Engineer: Our target is a DUF4019 domain-containing protein from Aeromonas, possibly just one domain of it. The site spans a set of strands and the helices and loops beside them, and our design is a 78-residue minibinder.

Target sequence: MKKGLVTFTCLVSFFVAAQENDALSVARAWLETVDAGYYNQSYELTDNAFKSELSVSQWHDALDKFRHPLGMVVLRSEIALEKSECLPGRPDGKYMIIQFITKFEYAGSASETITLSKDSGDWLPVGYFIK

Starting binder: DKVISPGAELIYYYVLRLRSLKRRVIKLAKGKSPKVIKMLEELVREFARKASKAKSEKEIEKLKNIYLKAVEEVGKLN

In silico complex, binder last:
């Protein structure tokens, strides 16, 4: 039988605890605001770190350029849920990275990567990437 | 490729390579002694620690290849 759990200063685990499903629920609810075109609402829901790196107008422009043309979500399937205290390009903290494979109306399947931070005390979005 | 927010692409590559290495370790760990399993897990932790300091996709991929080779060698043990 495999041994799963490994802990140290930069936590990486082979398993995610059930309480981390709150992060998944936050990511899915947030993506609904993005999918619906509620760009100001989706921005307001982000962590302050996100807001310090990206203005609401930059967020709006990025979504118009890269997300809106893809159309409606046909199917969004979770493929990863990774908890980490260390991420490249970010200060040490508490992060959850969630990846989906998503089929869009006007595009083939693409990956969506959502990064959440718990620095505020709540899981809040700090990153979004589509590939 | 679609970069929606600063730094998000680098995090994507980090997670991609970490998942790949973890999957290989899970396969190799089957039937191994607790000592060998611990060695394999430590290699994944070392990859994660070093890759979290990386500044480019190329650095992350180079680290993943180094640690994949180490994982394969340890996987030859019982």
């Amino acid at each position: 039988m495999k041994k799963g759990l490994v802990t140290f200063t930069c936590l990486v685990s082979f398993f995610v605890a059930a309480q981390e499903n709150d992060a998944l629920s936050v990511a899915r609810a947030w993506l609904e605001t993005v999918d619906a075109g509620y760009y100001n609402q989706s921005y307001e829901l982000t962590d302050n770190a996100f807001k310090s790196e990206l203005s609401v107008s930059q967020w709006h422009d990025a979504l118009d350029k890269f997300r809106h043309p893809l159309g409606m979500v046909v199917l969004r399937s979770e493929i990863a849920l990774e908890k980490s205290e260390c991420l490249p390009g970010r200060p040490d903290g508490k992060y959850m990275i969630i990846q989906f494979i998503t089929k869009f109306e006007y595009a083939g399947s693409a990956s969506e990567t959502i990064t959440l931070s718990k620095d505020s005390g709540d899981w809040l979005p700090v990153g979004y990437f589509i590939k | 490729d679609k970069v929606i927010s600063p730094g998000a692409e680098l995090i994507y590559y980090y997670v991609l390579r970490l998942r790949s290495l973890k999957r290989r370790v899970i396969k190799l760990a089957k039937g191994k002694s607790p000592k060998v399993i611990k060695m394999l897990e430590e290699l994944v932790r070392e990859f994660a620690r070093k890759a979290s300091k990386a500044k480019s996709e190329k650095e992350i991929e180079k680290l993943k290849n180094i640690y994949l080779k180490a994982v394969e060698e340890v996987g030859k043990l019982n």

Analyst: Every structure and binding change here is computed, with nothing measured in the lab. Each trial makes replacements in the best design so far, which we call the reference.

Engineer: Could K2Y and Y12N cost the binder some of its grip?

Analyst: Yes, the predicted grip loosens, so the starting design remains the reference. In the binder's opening loop, Y2 keeps the backbone hydrogen bond to target I130. On the first helix, Y12 lies against target F129 and K131. N12 gains hydrogen bonds to target Q99 and T113 but leaves K131, which also loses its bond to binder Y13. Those polar gains may not repay the missing ring.

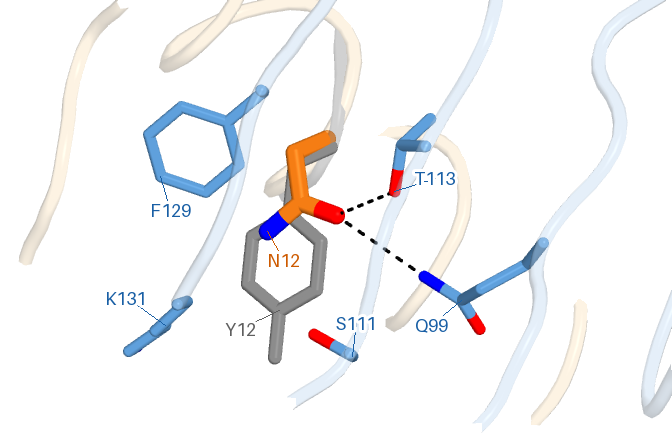
Y12N near target Q99, T113, F129 and K131, with the old side chain gray, the new one orange and target residues blue. Only one of the repeated predictions is pictured each time, with dashes for its possible hydrogen bonds; the text follows the consensus of the predictions, so the two can differ.

Engineer: Suppose we introduce Y14W and V15L. What happens to binding?

Analyst: It is predicted to improve greatly, and this becomes the reference. Both sit on the first helix. W14 keeps tyrosine's contacts with target L87 and P88 and adds S84. L15 stays against target Q99 while trading I97 for E82. Larger hydrophobic side chains plausibly fill this surface better, though neither replacement can take the credit alone.

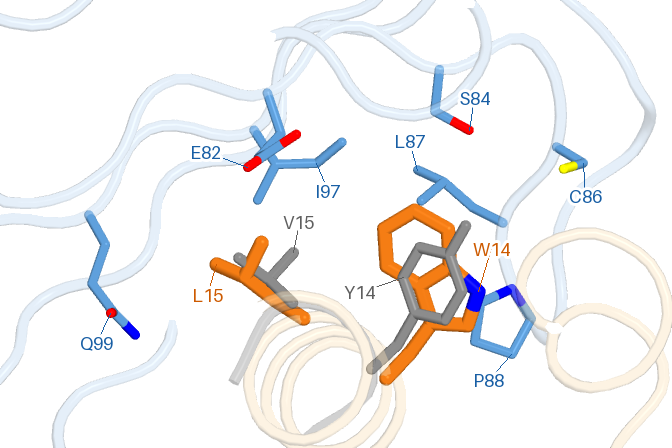
Y14W and V15L beside target E82, S84, L87, P88 and Q99.

Engineer: Tell me whether D1E, W14K and E41Q leave binding better or worse.

Analyst: Far worse, by prediction. The binder cannot be placed reliably, so there are no new contacts to interpret. Putting a charged lysine where tryptophan covers target L87 and P88 is a plausible cause, but the other replacements may contribute.

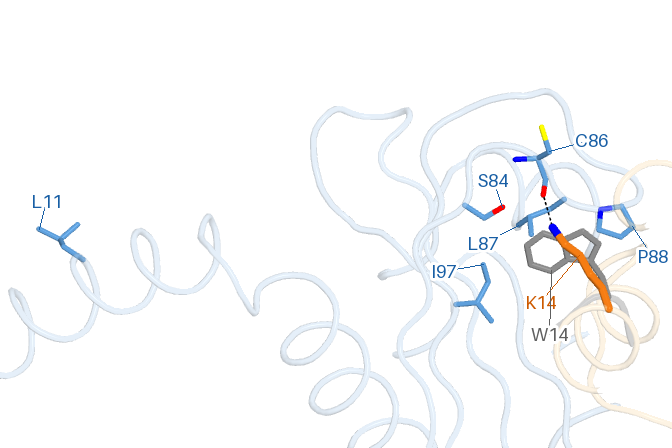
W14K with target S84, L87, P88 and I97.

Engineer: Should we consider I11Y, W14V and A51V a downgrade?

Analyst: Yes, a large predicted downgrade. On the first helix, Y11 hydrogen-bonds to target R90 but gives up isoleucine's contact with I97. V14 reaches target I97 while losing S84 and L87. Position 51, on the second helix, only grazes target P88 either way. The reshaped pair at 11 and 14 may fit this largely nonpolar patch poorly.

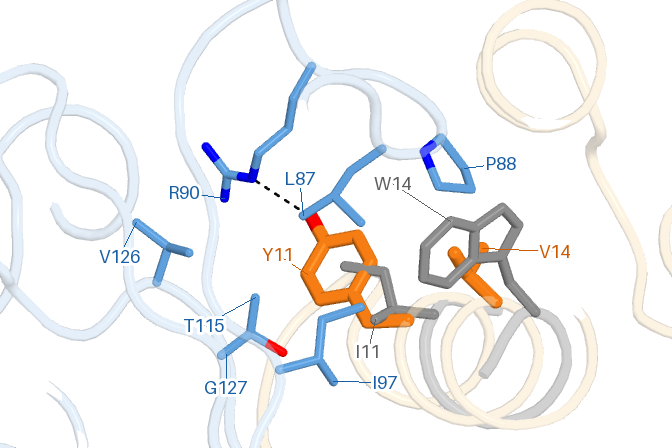
I11Y and W14V among target L87, P88, R90, I97 and T115.

Engineer: If we introduce K2Y, R19L and E41K, should the binder improve?

Analyst: Yes, improvement is expected, and all three carry forward into the reference. Y2 retains the contact with target F66 and the backbone bond to I130. On the first helix, L19 gives up arginine's hydrogen bonds to target I79 and Q99 and rests against E82. On the second, E41 only brushes target V6, whereas K41 lies against target F14, perhaps using its hydrocarbon stem. Their separate contributions are unresolved.

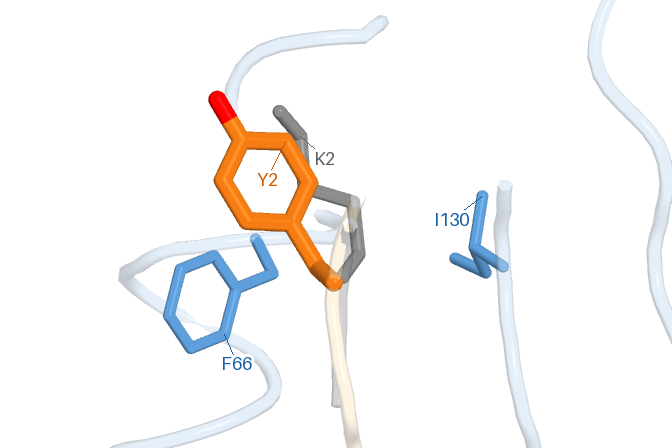
K2Y beside target F66 and I130.

Engineer: Could S5T with Y12N loosen the binder's hold?

Analyst: Yes, the modelled hold weakens. In the opening loop, T5 preserves serine's hydrogen bonds to target Y128 and adds contact with G127. N12 again swaps target K131 for Q99 and T113, and K131 loses both its salt bridge to binder D1 and its bond to binder Y13. Suspicion falls on Y12N.

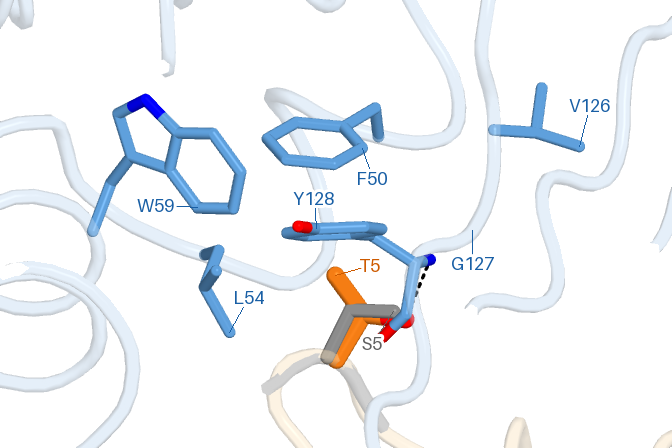
S5T near target F50, G127 and Y128.

Engineer: Suppose we make D1S, I4V and Y12N together. How does binding respond?

Analyst: It is predicted to weaken. S1 touches target K131 but lacks the charge for a salt bridge. The shorter V4, also in the opening loop, keeps target W59, Y128 and I130 but loses F66. N12 makes its polar contacts as before, and binder Y13 again loses its bond.

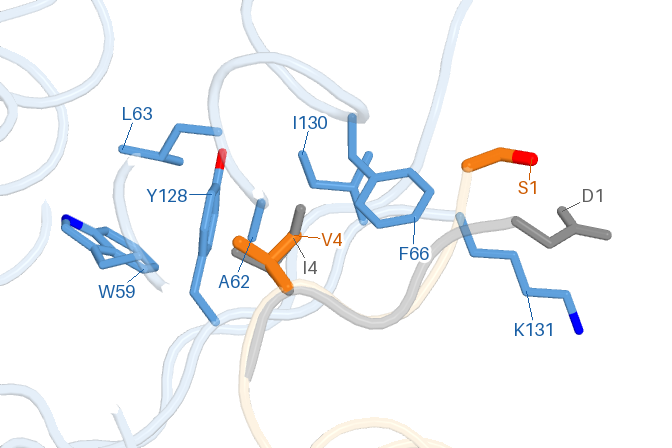
I4V and D1S with target W59, F66, Y128, I130 and K131.

Engineer: Tell me whether Y12W, L15S and K22I bind better or worse than the reference.

Analyst: Much worse in the predictions. W12 still meets target F129 and K131, although binder Y13 loses its bond. S15 replaces leucine's packing against target E82 and Q99 with hydrogen bonds. Further along the first helix, I22 forfeits lysine's salt bridge to target E82, its bond to the S13 backbone and its contact with F14. Lost charge pairing and lost bulk could both matter.

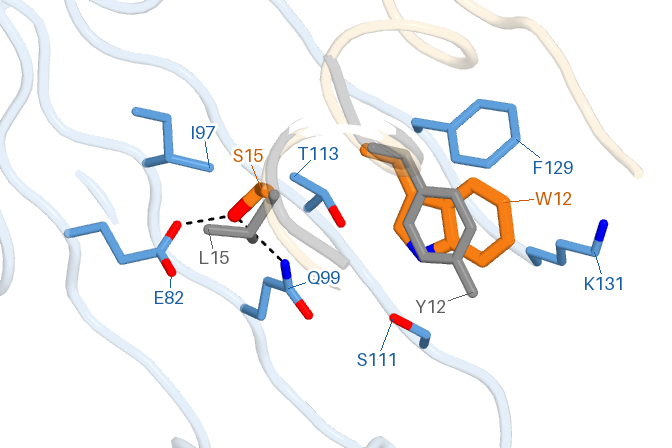
Y12W and L15S near target E82, Q99, F129 and K131.

Engineer: Would D1S and I4V by themselves count as a downgrade?

Analyst: No, the prediction is essentially a lateral move, and the reference stays. S1 has no lasting contact, and V4 keeps only target Y128, so the terminal salt bridge and isoleucine's extra reach appear dispensable. Since the same pair fares worse with Y12N added, that decline points to Y12N.

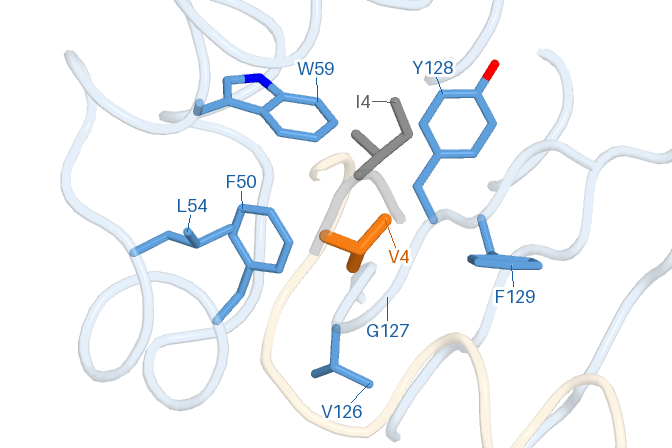
I4V with target F50, W59, Y128 and F129.

Engineer: If we introduce I37V and E72D, should we expect a gain?

Analyst: No, expect no meaningful change. These conservative replacements lie on the second and third helices, and neither position holds a contact with the target before or after.

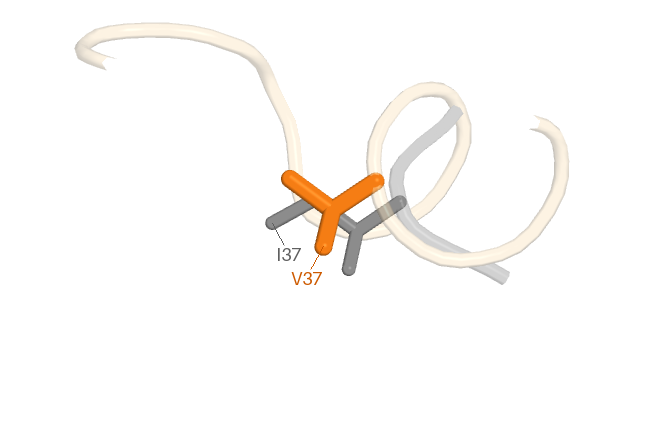
I37V, with no target residue close enough to draw.

Engineer: Could D1S, I4V and S5T together cost some grip?

Analyst: No, the predicted grip stays about the same. The salt bridge to target K131 and position 4's contact with target F66 disappear. T5 keeps the bonds to target Y128 and adds contacts with L54, W59 and G127. Threonine retains a hydroxyl, which probably lets it stand in for serine.

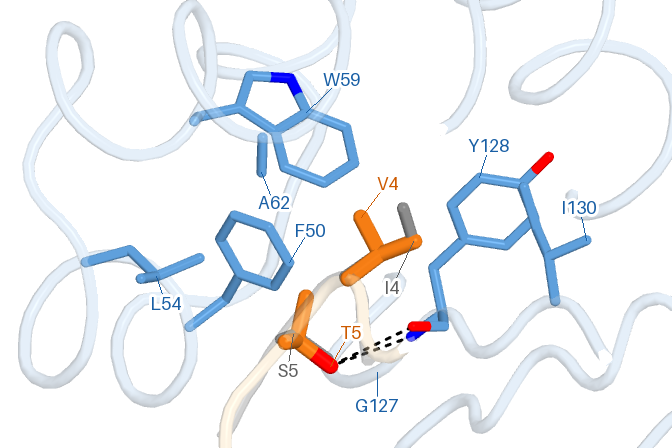
I4V and S5T among target F50, L54, W59, G127 and Y128.

Engineer: Suppose S5T comes with E46R. What happens then?

Analyst: Little change is predicted, so neither is kept. T5 again preserves the bonds to target Y128. On the second helix, E46 has no lasting target contact and R46 merely skims target F8, so the charge reversal seems to have little to act on.

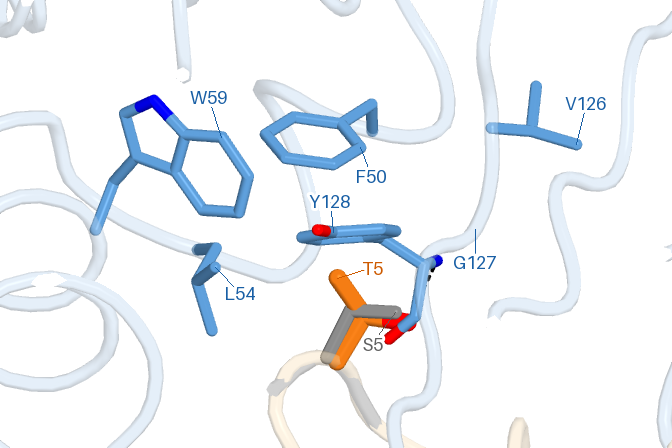
S5T beside target F50, G127 and Y128.

Engineer: Tell me how S5L, L10I and R49N compare with the reference.

Analyst: Predicted binding is worse. L5 touches target F50 and L54 but loses the hydrogen bonds to Y128, and binder Y2 loses its backbone bond to target I130. A bulky side chain without a hydroxyl may pry the loop off that strand. I10 keeps leucine's contact with target P88. On the second helix, N49 trades arginine's contact with target C86 and salt bridge to D92 for contact with C10, another possible cost.

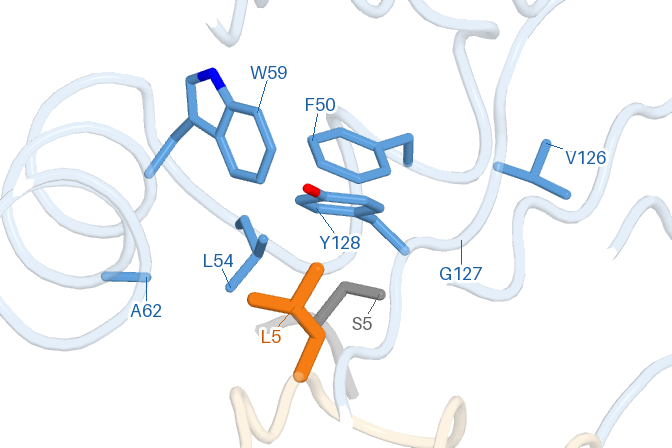
S5L near target F50, L54, W59 and Y128.

Engineer: Is I4V with Y12N a downgrade?

Analyst: Yes, a predicted downgrade. V4 loses target F66, which other trials tolerate. N12 again bonds to target Q99 and T113 while it and binder Y13 let go of K131. Binder I11 and W14 also lose target I97 and S84, respectively, suggesting that removing the ring unsettles neighboring packing.

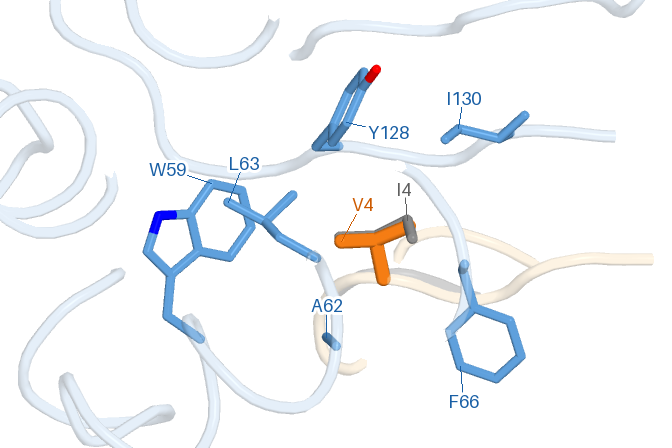
I4V beside target W59, F66, Y128 and I130.

Engineer: If we introduce D1N, Y2M and I11L, should binding improve?

Analyst: No, expect a large decline. N1 loses the salt bridge to target K131, while M2 keeps its backbone bond and adds packing with target L70 and I130. L11 exchanges target P88 for T115, and binder W14 loses target S84. Isoleucine's branching may matter at 11, but these modest shifts don't fully explain so large a drop.

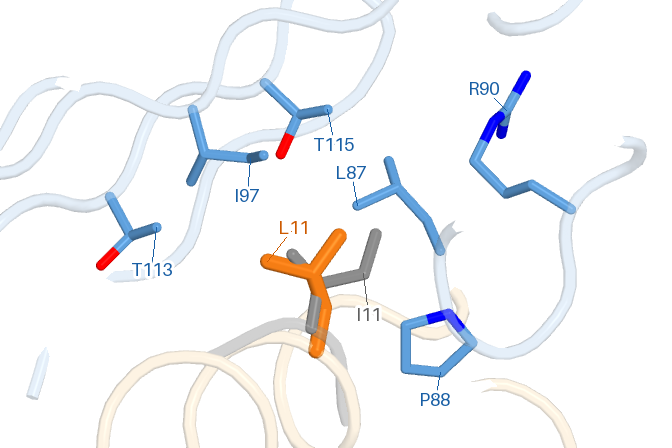
I11L among target L87, P88, I97 and T115.

Engineer: Could L10G, I11V and L15Y weaken the grip?

Analyst: Yes, the computed grip loosens. G10 has hardly any of leucine's contact with target P88, and V11 loses that contact too. Glycine may also destabilize the helix. Y15 adds target A80, I97 and a bond to the L81 backbone, but binder Y13, W14 and S52 lose their links to target K131, S84 and C86, respectively. The losses seem to outweigh the gains.

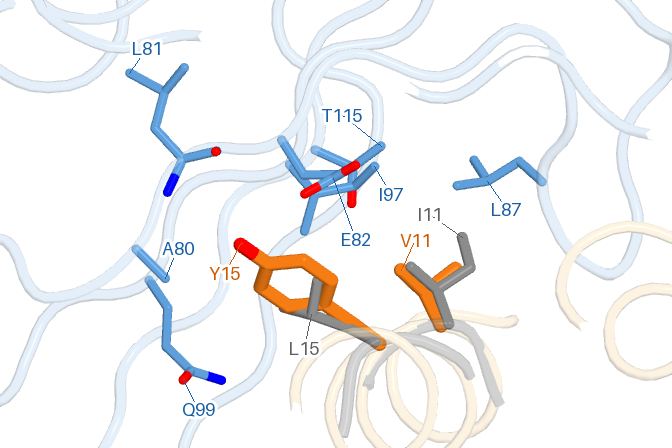
L15Y and I11V with target A80, L81, E82, L87, I97 and Q99.

Engineer: Which design comes out best overall?

Analyst: The one carrying K2Y, Y14W, V15L, R19L and E41K. It is predicted to bind far better than the start, with a confidently modelled interface.

Final binder: DYVISPGAELIYYWLLRLLSLKRRVIKLAKGKSPKVIKMLKELVREFARKASKAKSEKEIEKLKNIYLKAVEEVGKLN

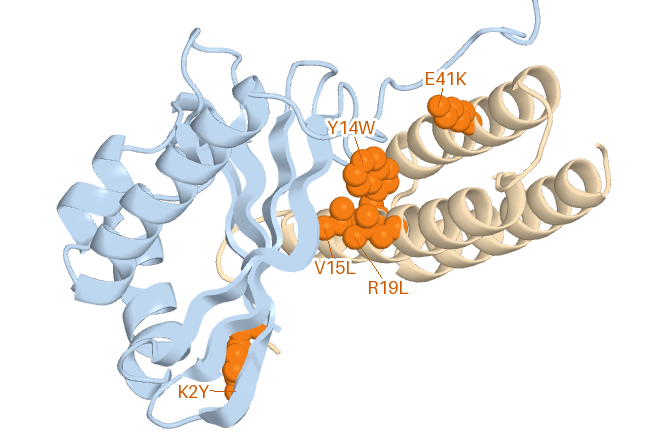
The final complex, with the target pale blue, the binder pale orange and side chains that differ from the start as orange spheres.

Engineer: What does this target want from a binder?

Analyst: The predictions favor an opening loop whose backbone pairs with target I130 and Y128 through positions 2 and 5, with serine or threonine at 5. Serine at 1 and valine at 4 are tolerated.

On the first helix, they favor L10, I11 and a large aromatic W14 around target L87 and P88, with leucine at 15 against target E82 and Q99. Tyrosine suits 12, covering target F129 and K131 while binder Y13 bonds to that lysine. Around this core, binder K22 and R49 offer positive charges to target E82 and D92, and Y2, L19 and K41 are favored as a group.

The clearest thing to avoid is asparagine at 12. The predictions also disfavor leucine at 5, reshaping I11, a small or charged residue at 14, serine at 15, and removing the charges at 22 or 49, though that evidence comes from combined replacements. Across these trials, designs that trade away packing for new hydrogen bonds are predicted to bind less well.